# Substitutions in a minibinder against PqiC

The target was the membrane integrity-associated transporter subunit PqiC from Rhodocyclales.

Target sequence: MLHRTHLLLATALLTSACASSPPSQFYLLETAPATATFSAASTTAPRLGIGAIVLPDYLNRPQIVLRDHGGRLLLRERERWAEPLEDGVRRTLGENLGQLLGAGQVVQLPAPPGITADRRLHLEIIRFDASTANEVWLHARWNIQTGATASSLHEQRIRIDTNNTDTGATIHAMNAALYELSQQIAASLDSGHYHSVTK

Starting minibinder: MVENLRAQLRALIPQIEDPEERREAEERAREALERAREIEAEGRYGEDLTIELPRSPEYNLKITLRLDLDEDGRVILRGENEFKRR

The two are predicted to dock like this:
Amino acid sequence: MLHRTHLLLATALLTSACASSPPSQFYLLETAPATATFSAASTTAPRLGIGAIVLPDYLNRPQIVLRDHGGRLLLRERERWAEPLEDGVRRTLGENLGQLLGAGQVVQLPAPPGITADRRLHLEIIRFDASTANEVWLHARWNIQTGATASSLHEQRIRIDTNNTDTGATIHAMNAALYELSQQIAASLDSGHYHSVTK
Amino acid sequence: MVENLRAQLRALIPQIEDPEERREAEERAREALERAREIEAEGRYGEDLTIELPRSPEYNLKITLRLDLDEDGRVILRGENEFKRR
Repeated sequence: MLHRTHLLLATALLTSACASSPPSQFYLLETAPATATFSAASTTAPRLGIGAIVLPDYLNRPQIVLRDHGGRLLLRERERWAEPLEDGVRRTLGENLGQLLGAGQVVQLPAPPGITADRRLHLEIIRFDASTANEVWLHARWNIQTGATASSLHEQRIRIDTNNTDTGATIHAMNAALYELSQQIAASLDSGHYHSVTK
Repeated sequence: MVENLRAQLRALIPQIEDPEERREAEERAREALERAREIEAEGRYGEDLTIELPRSPEYNLKITLRLDLDEDGRVILRGENEFKRR
């Protein structure tokens, strides 16, 4: 029965036509190793609260961004954040500051019942990306609010040279940049507050 | 400026493993802190203070600090940290 044999062969060919796209790769920011520089925390020290972090709109996307020359952005469609970047920054910063300041000295806001934050971090990220020039940039501004008083505004630019634009190397350098920013924020907590312009 | 630079140097210099590099970094730190005090005391806006130190076996760190005024006329401390491969 040649007709039945041809029908069975045609049916088999139709069922084998399923193809899948190459899978996306998903990435997270990660905290620094536990052996980072750490001052012994006092349990009487004021607790730092971390609120929402202001991120620029070009980073409000799932794709990992690569900056090219002339303001061009390359969106790597198969290289994605596993969570919104703002959440990753918030989590990683909180973990870094917890290592630097001590367990129980940092809380994400809104705080759990019965937990208060005596100081509040106001953080704006201006740039956080890799470029085709083999570097990672983190540009941020922040101040610390204690009650009604705000510290002077701090502005920090962090550049880390990389050997390439590989996503793994990019994430590693982004983690290092966040750790450096965390150290700067921690250091600013030791300072007095600057509230007015110099006359 | 002085307090920010002092805090960074307190974190960095003890991590330098080579004794000769650490001693040289301590000398650079004293000079940089003296310049920072002068800039801050005299209110010299727009003047860069720069110091270069080893950060790790892989990276040198260049720290640049400047006292400036923001768009609202408030005093702001601007910093730039560059991690360059050795």

All structures and binding effects described here were predicted by computation, not measured.

## The paired strands and their surroundings

The first variant was E3L+Y59N+R78H. The binder's helical Glu3 had no stable target contact, its Tyr59 lay against the target's Ile160 and hydrogen-bonded to the Asp161 backbone, and its Arg78 formed a salt bridge with the target's Glu155. The variant was predicted to bind less strongly than the starting design, which remained the current lead. Leu3 reached the target's Ser191, His78 traded the salt bridge for a hydrogen bond, and Asn59 lost contact. No single substitution could be blamed.

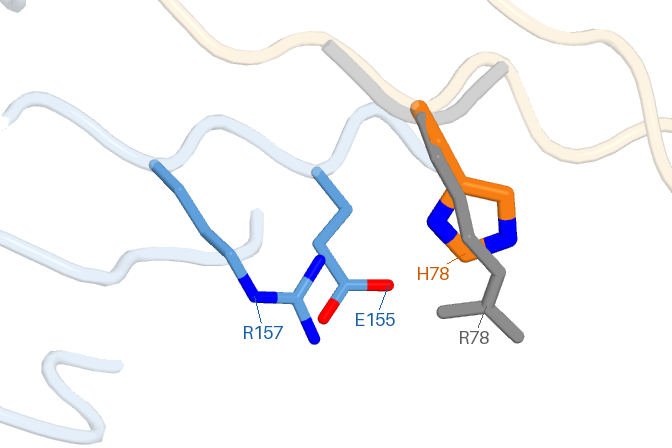
R78H beside the target's Glu155 and Arg157, with the old side chain gray, the new one orange and target residues blue. These views use one predicted model apiece and draw its polar contacts as dashes; the description keeps to bonds found in a majority of the models.

F83M altered the binder's third strand, where Phe83 rested against the target's Ile158, Ile160 and Glu180 and paired backbones with Arg159 and Asp161. Predicted binding strength was lower than for the current lead. Met83 kept the backbone pairing but packed against Ile160 alone, suggesting that a flexible chain covered this patch less well than a ring.

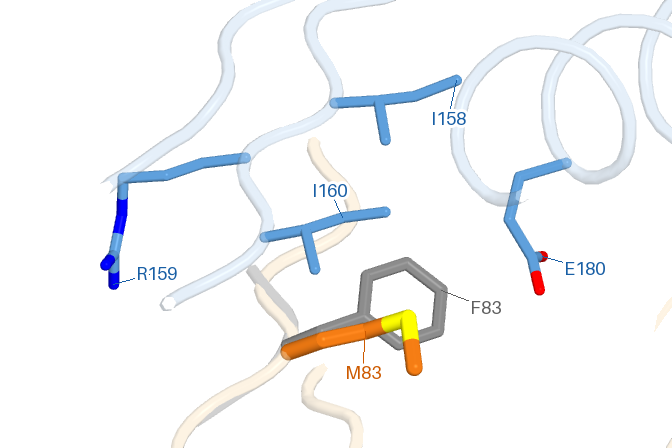
F83M with the target's Ile158, Arg159, Ile160 and Glu180.

L69Y was tried in the binder's second strand, where Leu69 had no lasting target contact; binding held steady, per the model. Tyr69 found no partner either, which probably explained the indifference. The substitution was not kept.

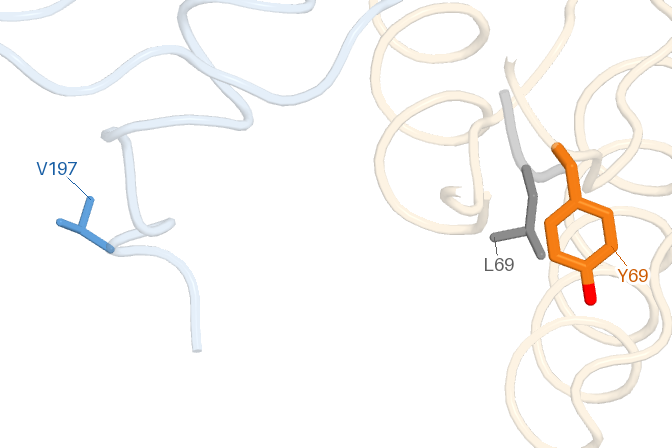
L69Y with the target's Val197.

R78K replaced the binder arginine that paired its charge with the target's Glu155. It seemed to leave predicted affinity where it was, and was set aside. Lys78 lay against Glu155 without a salt bridge, while the binder's Arg85 gained contact with the target's Asp161. The bridge appeared dispensable.

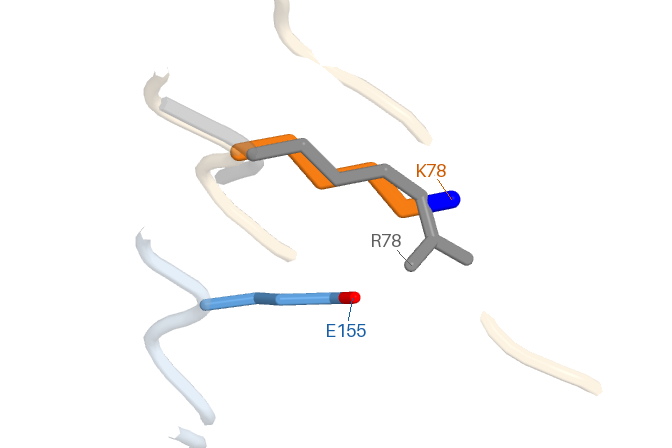
R78K with the target's Glu155.

## The patch around the target's Ile160

Q8E+F83Y+K84P changed the binder's Phe83 along with Gln8, which hydrogen-bonded to the target's helical Gln184, and Lys84, which sat near the like-charged target Arg159. Introducing them brought a steep decline in predicted binding. Glu8 kept its hydrogen bond and Tyr83 formed one with the target's Glu180, but position 83 lost its backbone pairing and Ile158 contact, and the binder's Tyr59 came away. Proline may have distorted the strand, though its effect was not isolated.

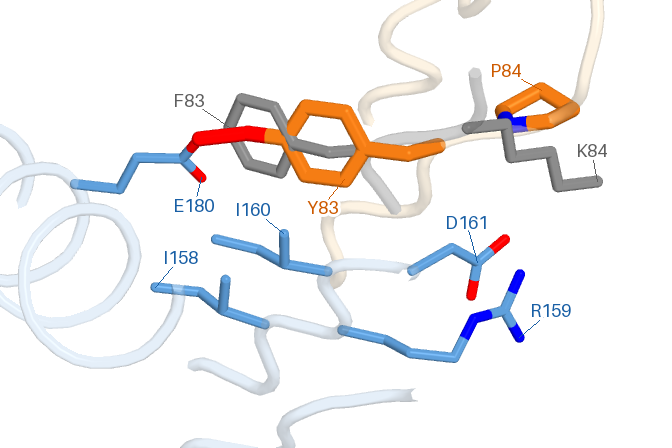
F83Y+K84P with the target's Ile158, Arg159, Ile160, Asp161 and Glu180.

F83P was assessed next, at the binder position that supplied both a ring and backbone bonds to the target's Arg159 and Asp161. The variant was predicted to bind far less strongly than the current lead. No reliable bound arrangement emerged. Proline lacks both the aromatic ring and the amide hydrogen used in strand pairing, so it probably disrupted packing and pairing together.

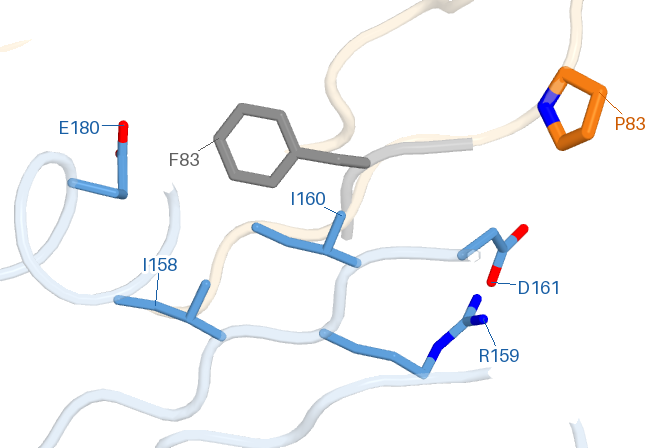
F83P laid onto the earlier design's pose, with the target's Ile158, Arg159, Ile160, Asp161 and Glu180.

## Along the binder's sheet

E80I replaced a binder strand glutamate that leaned on the target's Arg157. Predicted binding strength seemed level with the current lead, which stayed in place. Ile80 touched the same arginine, while the binder's Tyr59 slipped off the target's Ile160. Greater hydrophobicity without further reach apparently added little.

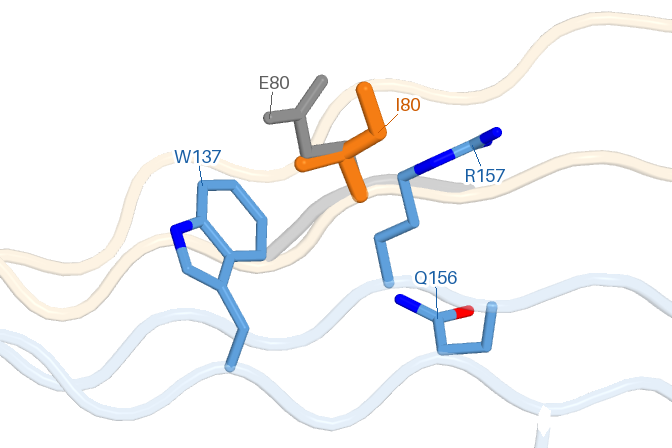
E80I with the target's Trp137, Gln156 and Arg157.

Q15F+V75F+I76V involved the binder's helical Gln15, which had no regular partner, Val75, which grazed the target's Ser152 and Leu153, and Ile76, which rested on Leu153 and Glu155. With these substitutions, modelled binding dropped. The new phenylalanines only brushed the target, and Val76 lost Glu155. Thinner packing at position 76 may have contributed, but the effects could not be separated.

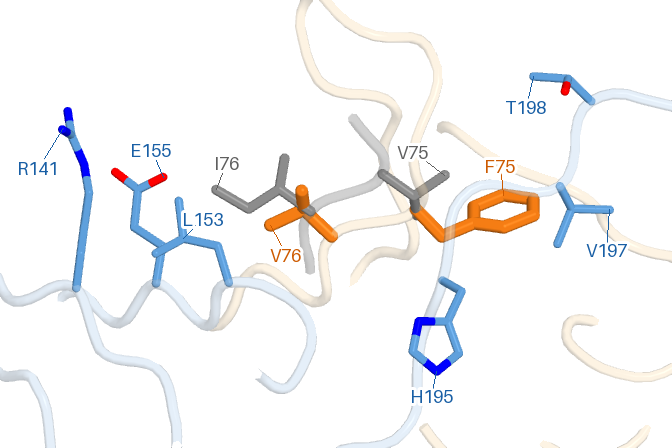
V75F+I76V with the target's Arg141, Leu153, Glu155 and His195.

D70E+F83L+R85H again replaced the binder's Phe83, together with Asp70, which skimmed the target's Leu153, and Arg85, which hydrogen-bonded to the target's Asn163. The combination appeared to leave predicted affinity lower. The binder shifted on the target, Glu70 made no stable contact, and His85 engaged the target's Asp161 instead. Leu83, like Met83, missed the target's Ile158, a possible but unproven cause.

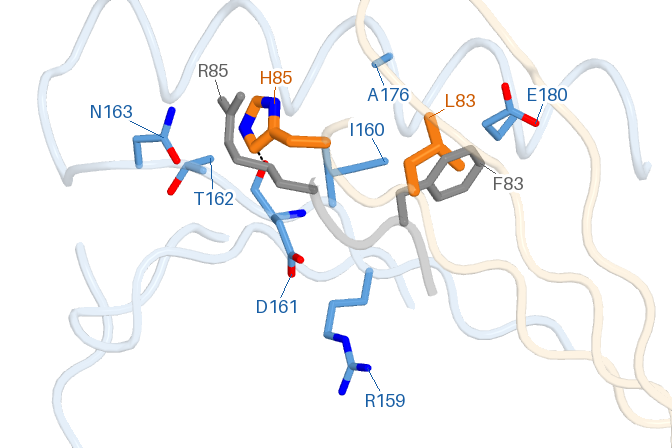
F83L+R85H with the target's Ile160, Asp161, Asn163 and Glu180.

R55M fell in the binder's first strand, where Arg55 only just reached the target's Glu180. Introducing it gave no shift in computed binding, and it was not retained. Met55 had no consistent target contact, so the faint original one had probably contributed little.

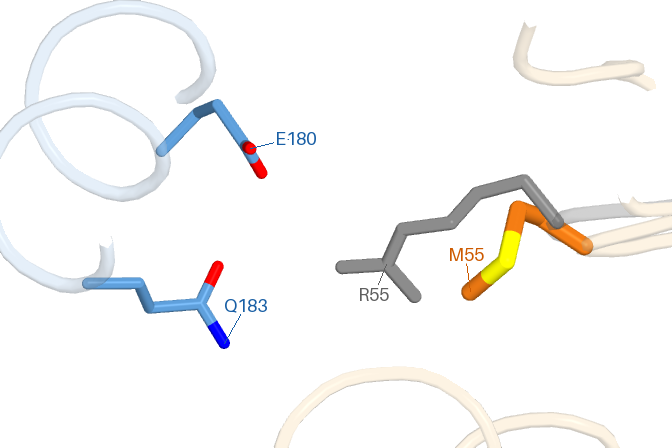
R55M with the target's Glu180 and Gln183.

## Where the target's strand meets its helix

G79Q added a side chain where the binder's Gly79 offered only backbone hydrogen bonds to the target's Glu155 and Arg157. The variant was predicted to bind more strongly and became the current lead. Gln79 preserved the pairing and hydrogen-bonded to the target's helical Gln184. The binder's Ala11, Arg55 and Asn81 also gained contacts, with the target's Phe38, Gln183 and Ile158 respectively. Glutamine plausibly bridged a polar gap while stiffening the strand.

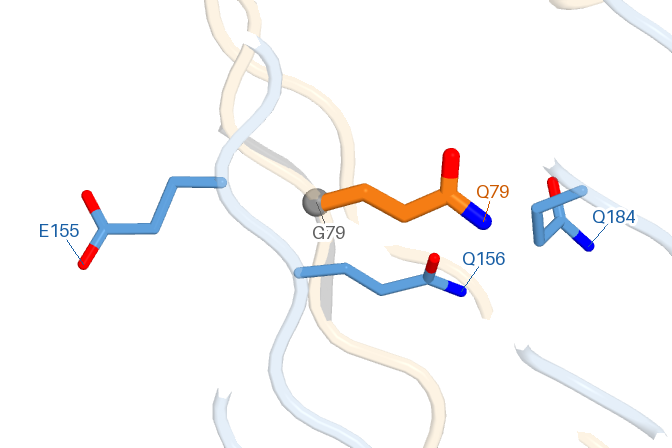
G79Q with the target's Glu155, Gln156 and Gln184.

Y59R removed the binder ring that lay against the target's Ile160, beside its hydrogen bond to the Asp161 backbone. Predicted binding strength was lower than for the current lead. Arg59 kept that bond but not the packing, and the binder's Asn81, Phe83 and Arg85 each lost interactions. Tyrosine probably helped seat this whole end of the interface, since losing its Ile160 contact alone had been tolerated with E80I.

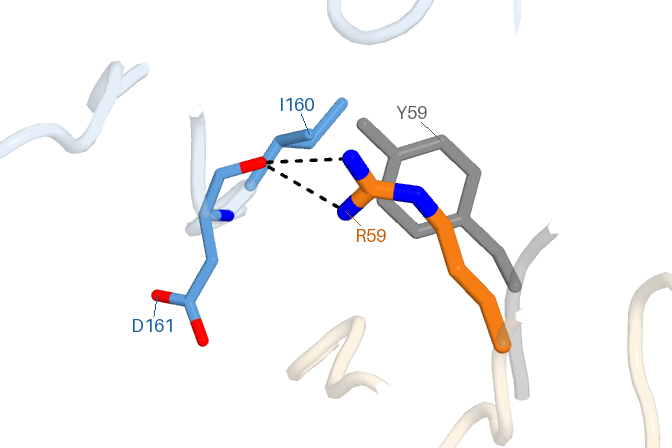
Y59R with the target's Ile160 and Asp161.

E80F was tried where the binder's Glu80 touched only the target's Arg157; binding rose, per the model, and the variant became the current lead. Phe80 spread across the target's Trp137, Arg157 and Arg159, although the binder's Asn81 let go of Ile158. Aromatic rings pack well against tryptophan and arginine, and this broader coverage may have supplied what isoleucine had not.

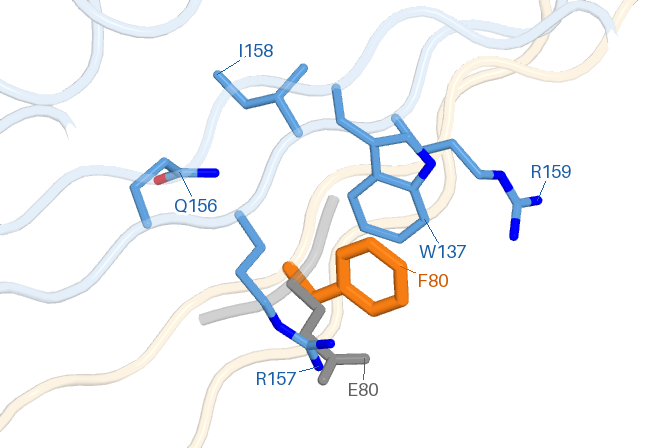
E80F with the target's Trp137, Arg157 and Arg159.

R10T+F80D+N81S replaced that new ring, the binder's non-contacting helical Arg10, and its Asn81, which hydrogen-bonded to the target's Gln156 and Glu180. Together they seemed to leave predicted affinity where it was, so the current lead stood. Thr10 remained out of contact, and Asp80 formed a salt bridge with the target's Arg157. Ser81 gave up the side-chain bonds but kept the backbone pairing and touched the target's Ile158. These gains may have offset the losses.

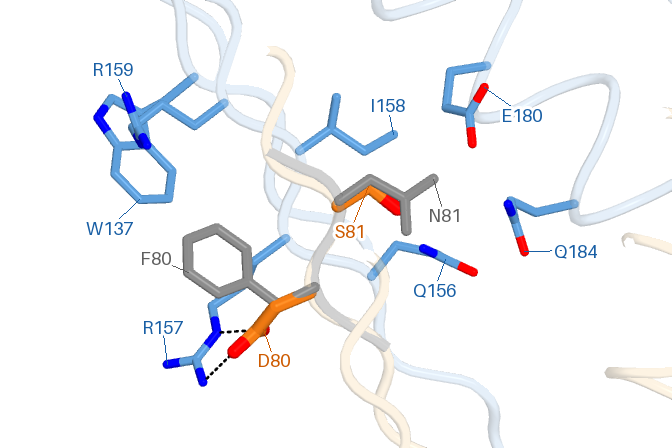
F80D+N81S with the target's Trp137, Gln156, Arg157, Ile158 and Glu180.

## The binder's helix and strand edges

N4H+S56D+R66E changed the binder's helical Asn4, which lightly touched the target's His154, Ala187, Ser188 and Ser191, and the non-contacting strand residues Ser56 and Arg66. Introducing them improved predicted binding, and all were carried into the current lead. His4 nestled against the target's His154, Gln184, Ala187 and Ser188 and hydrogen-bonded to Gln184. The binder's Val75 gained a backbone bond to the target's Leu153, and its Gln79 a hydrogen bond to Gln156. Asp56 and Glu66 stayed out of contact, making His4 the likeliest contributor, though it was never tested alone.

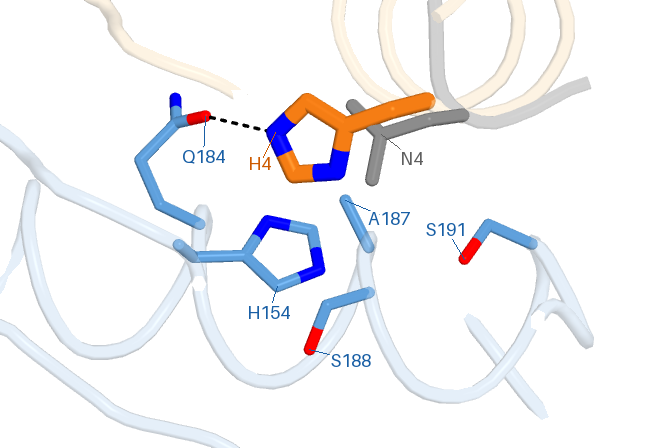
N4H with the target's His154, Gln184, Ala187, Ser188 and Ser191.

K84R was assessed at the binder lysine lying close to the target's positively charged Arg159. The variant was predicted to bind about as strongly as the current lead and was not adopted. Arg84 left like charges side by side, so any repulsion presumably persisted.

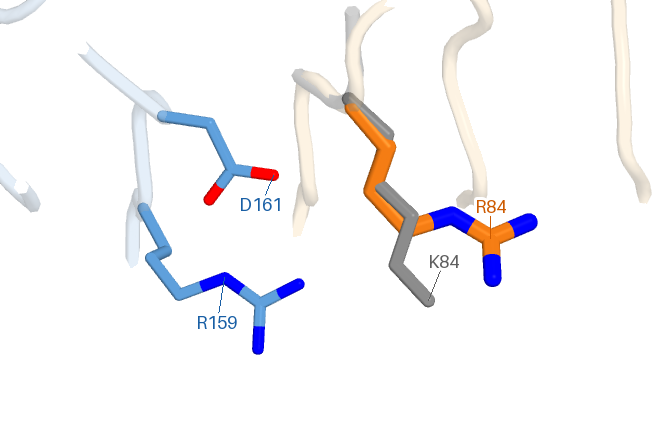
K84R with the target's Arg159 and Asp161.

## What the target favored

The best design carried N4H+S56D+R66E+G79Q+E80F. It was predicted to bind far more strongly than the starting design, through a confidently modelled interface.

Final minibinder: MVEHLRAQLRALIPQIEDPEERREAEERAREALERAREIEAEGRYGEDLTIELPRDPEYNLKITLELDLDEDGRVILRQFNEFKRR

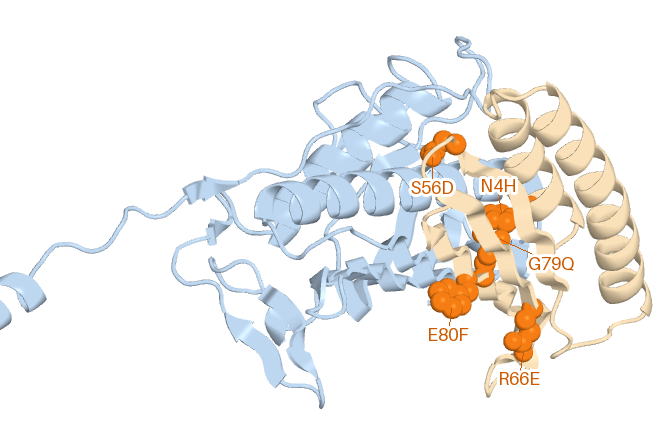
The whole final complex, with the target pale blue, the binder pale orange and side chains that differ from the start as orange spheres.

The predictions favored an unbroken binder strand, from Val75 to Phe83, paired with the target's backbone from Leu153 to Asp161. At one end, they preferred phenylalanine at binder position 83 and tyrosine at 59, around the target's Ile160. In the middle, they favored glutamine at 79, bonding to the target's Gln156 and Gln184, and a broad ring at 80 over Trp137, Arg157 and Arg159, although aspartate at 80 did as well alongside R10T+N81S. In the binder's helix, His4 appeared to suit the target surface from His154 to Ser188, supported by Ala7 and Gln8.

The predictions argued against proline in the pairing strand, clearly at binder position 83 and possibly at 84, and against giving up the rings at 59 and 83. Swapping lysine and arginine at 78 or 84, and the substitutions at the peripheral positions 55 and 69, offered no predicted gain.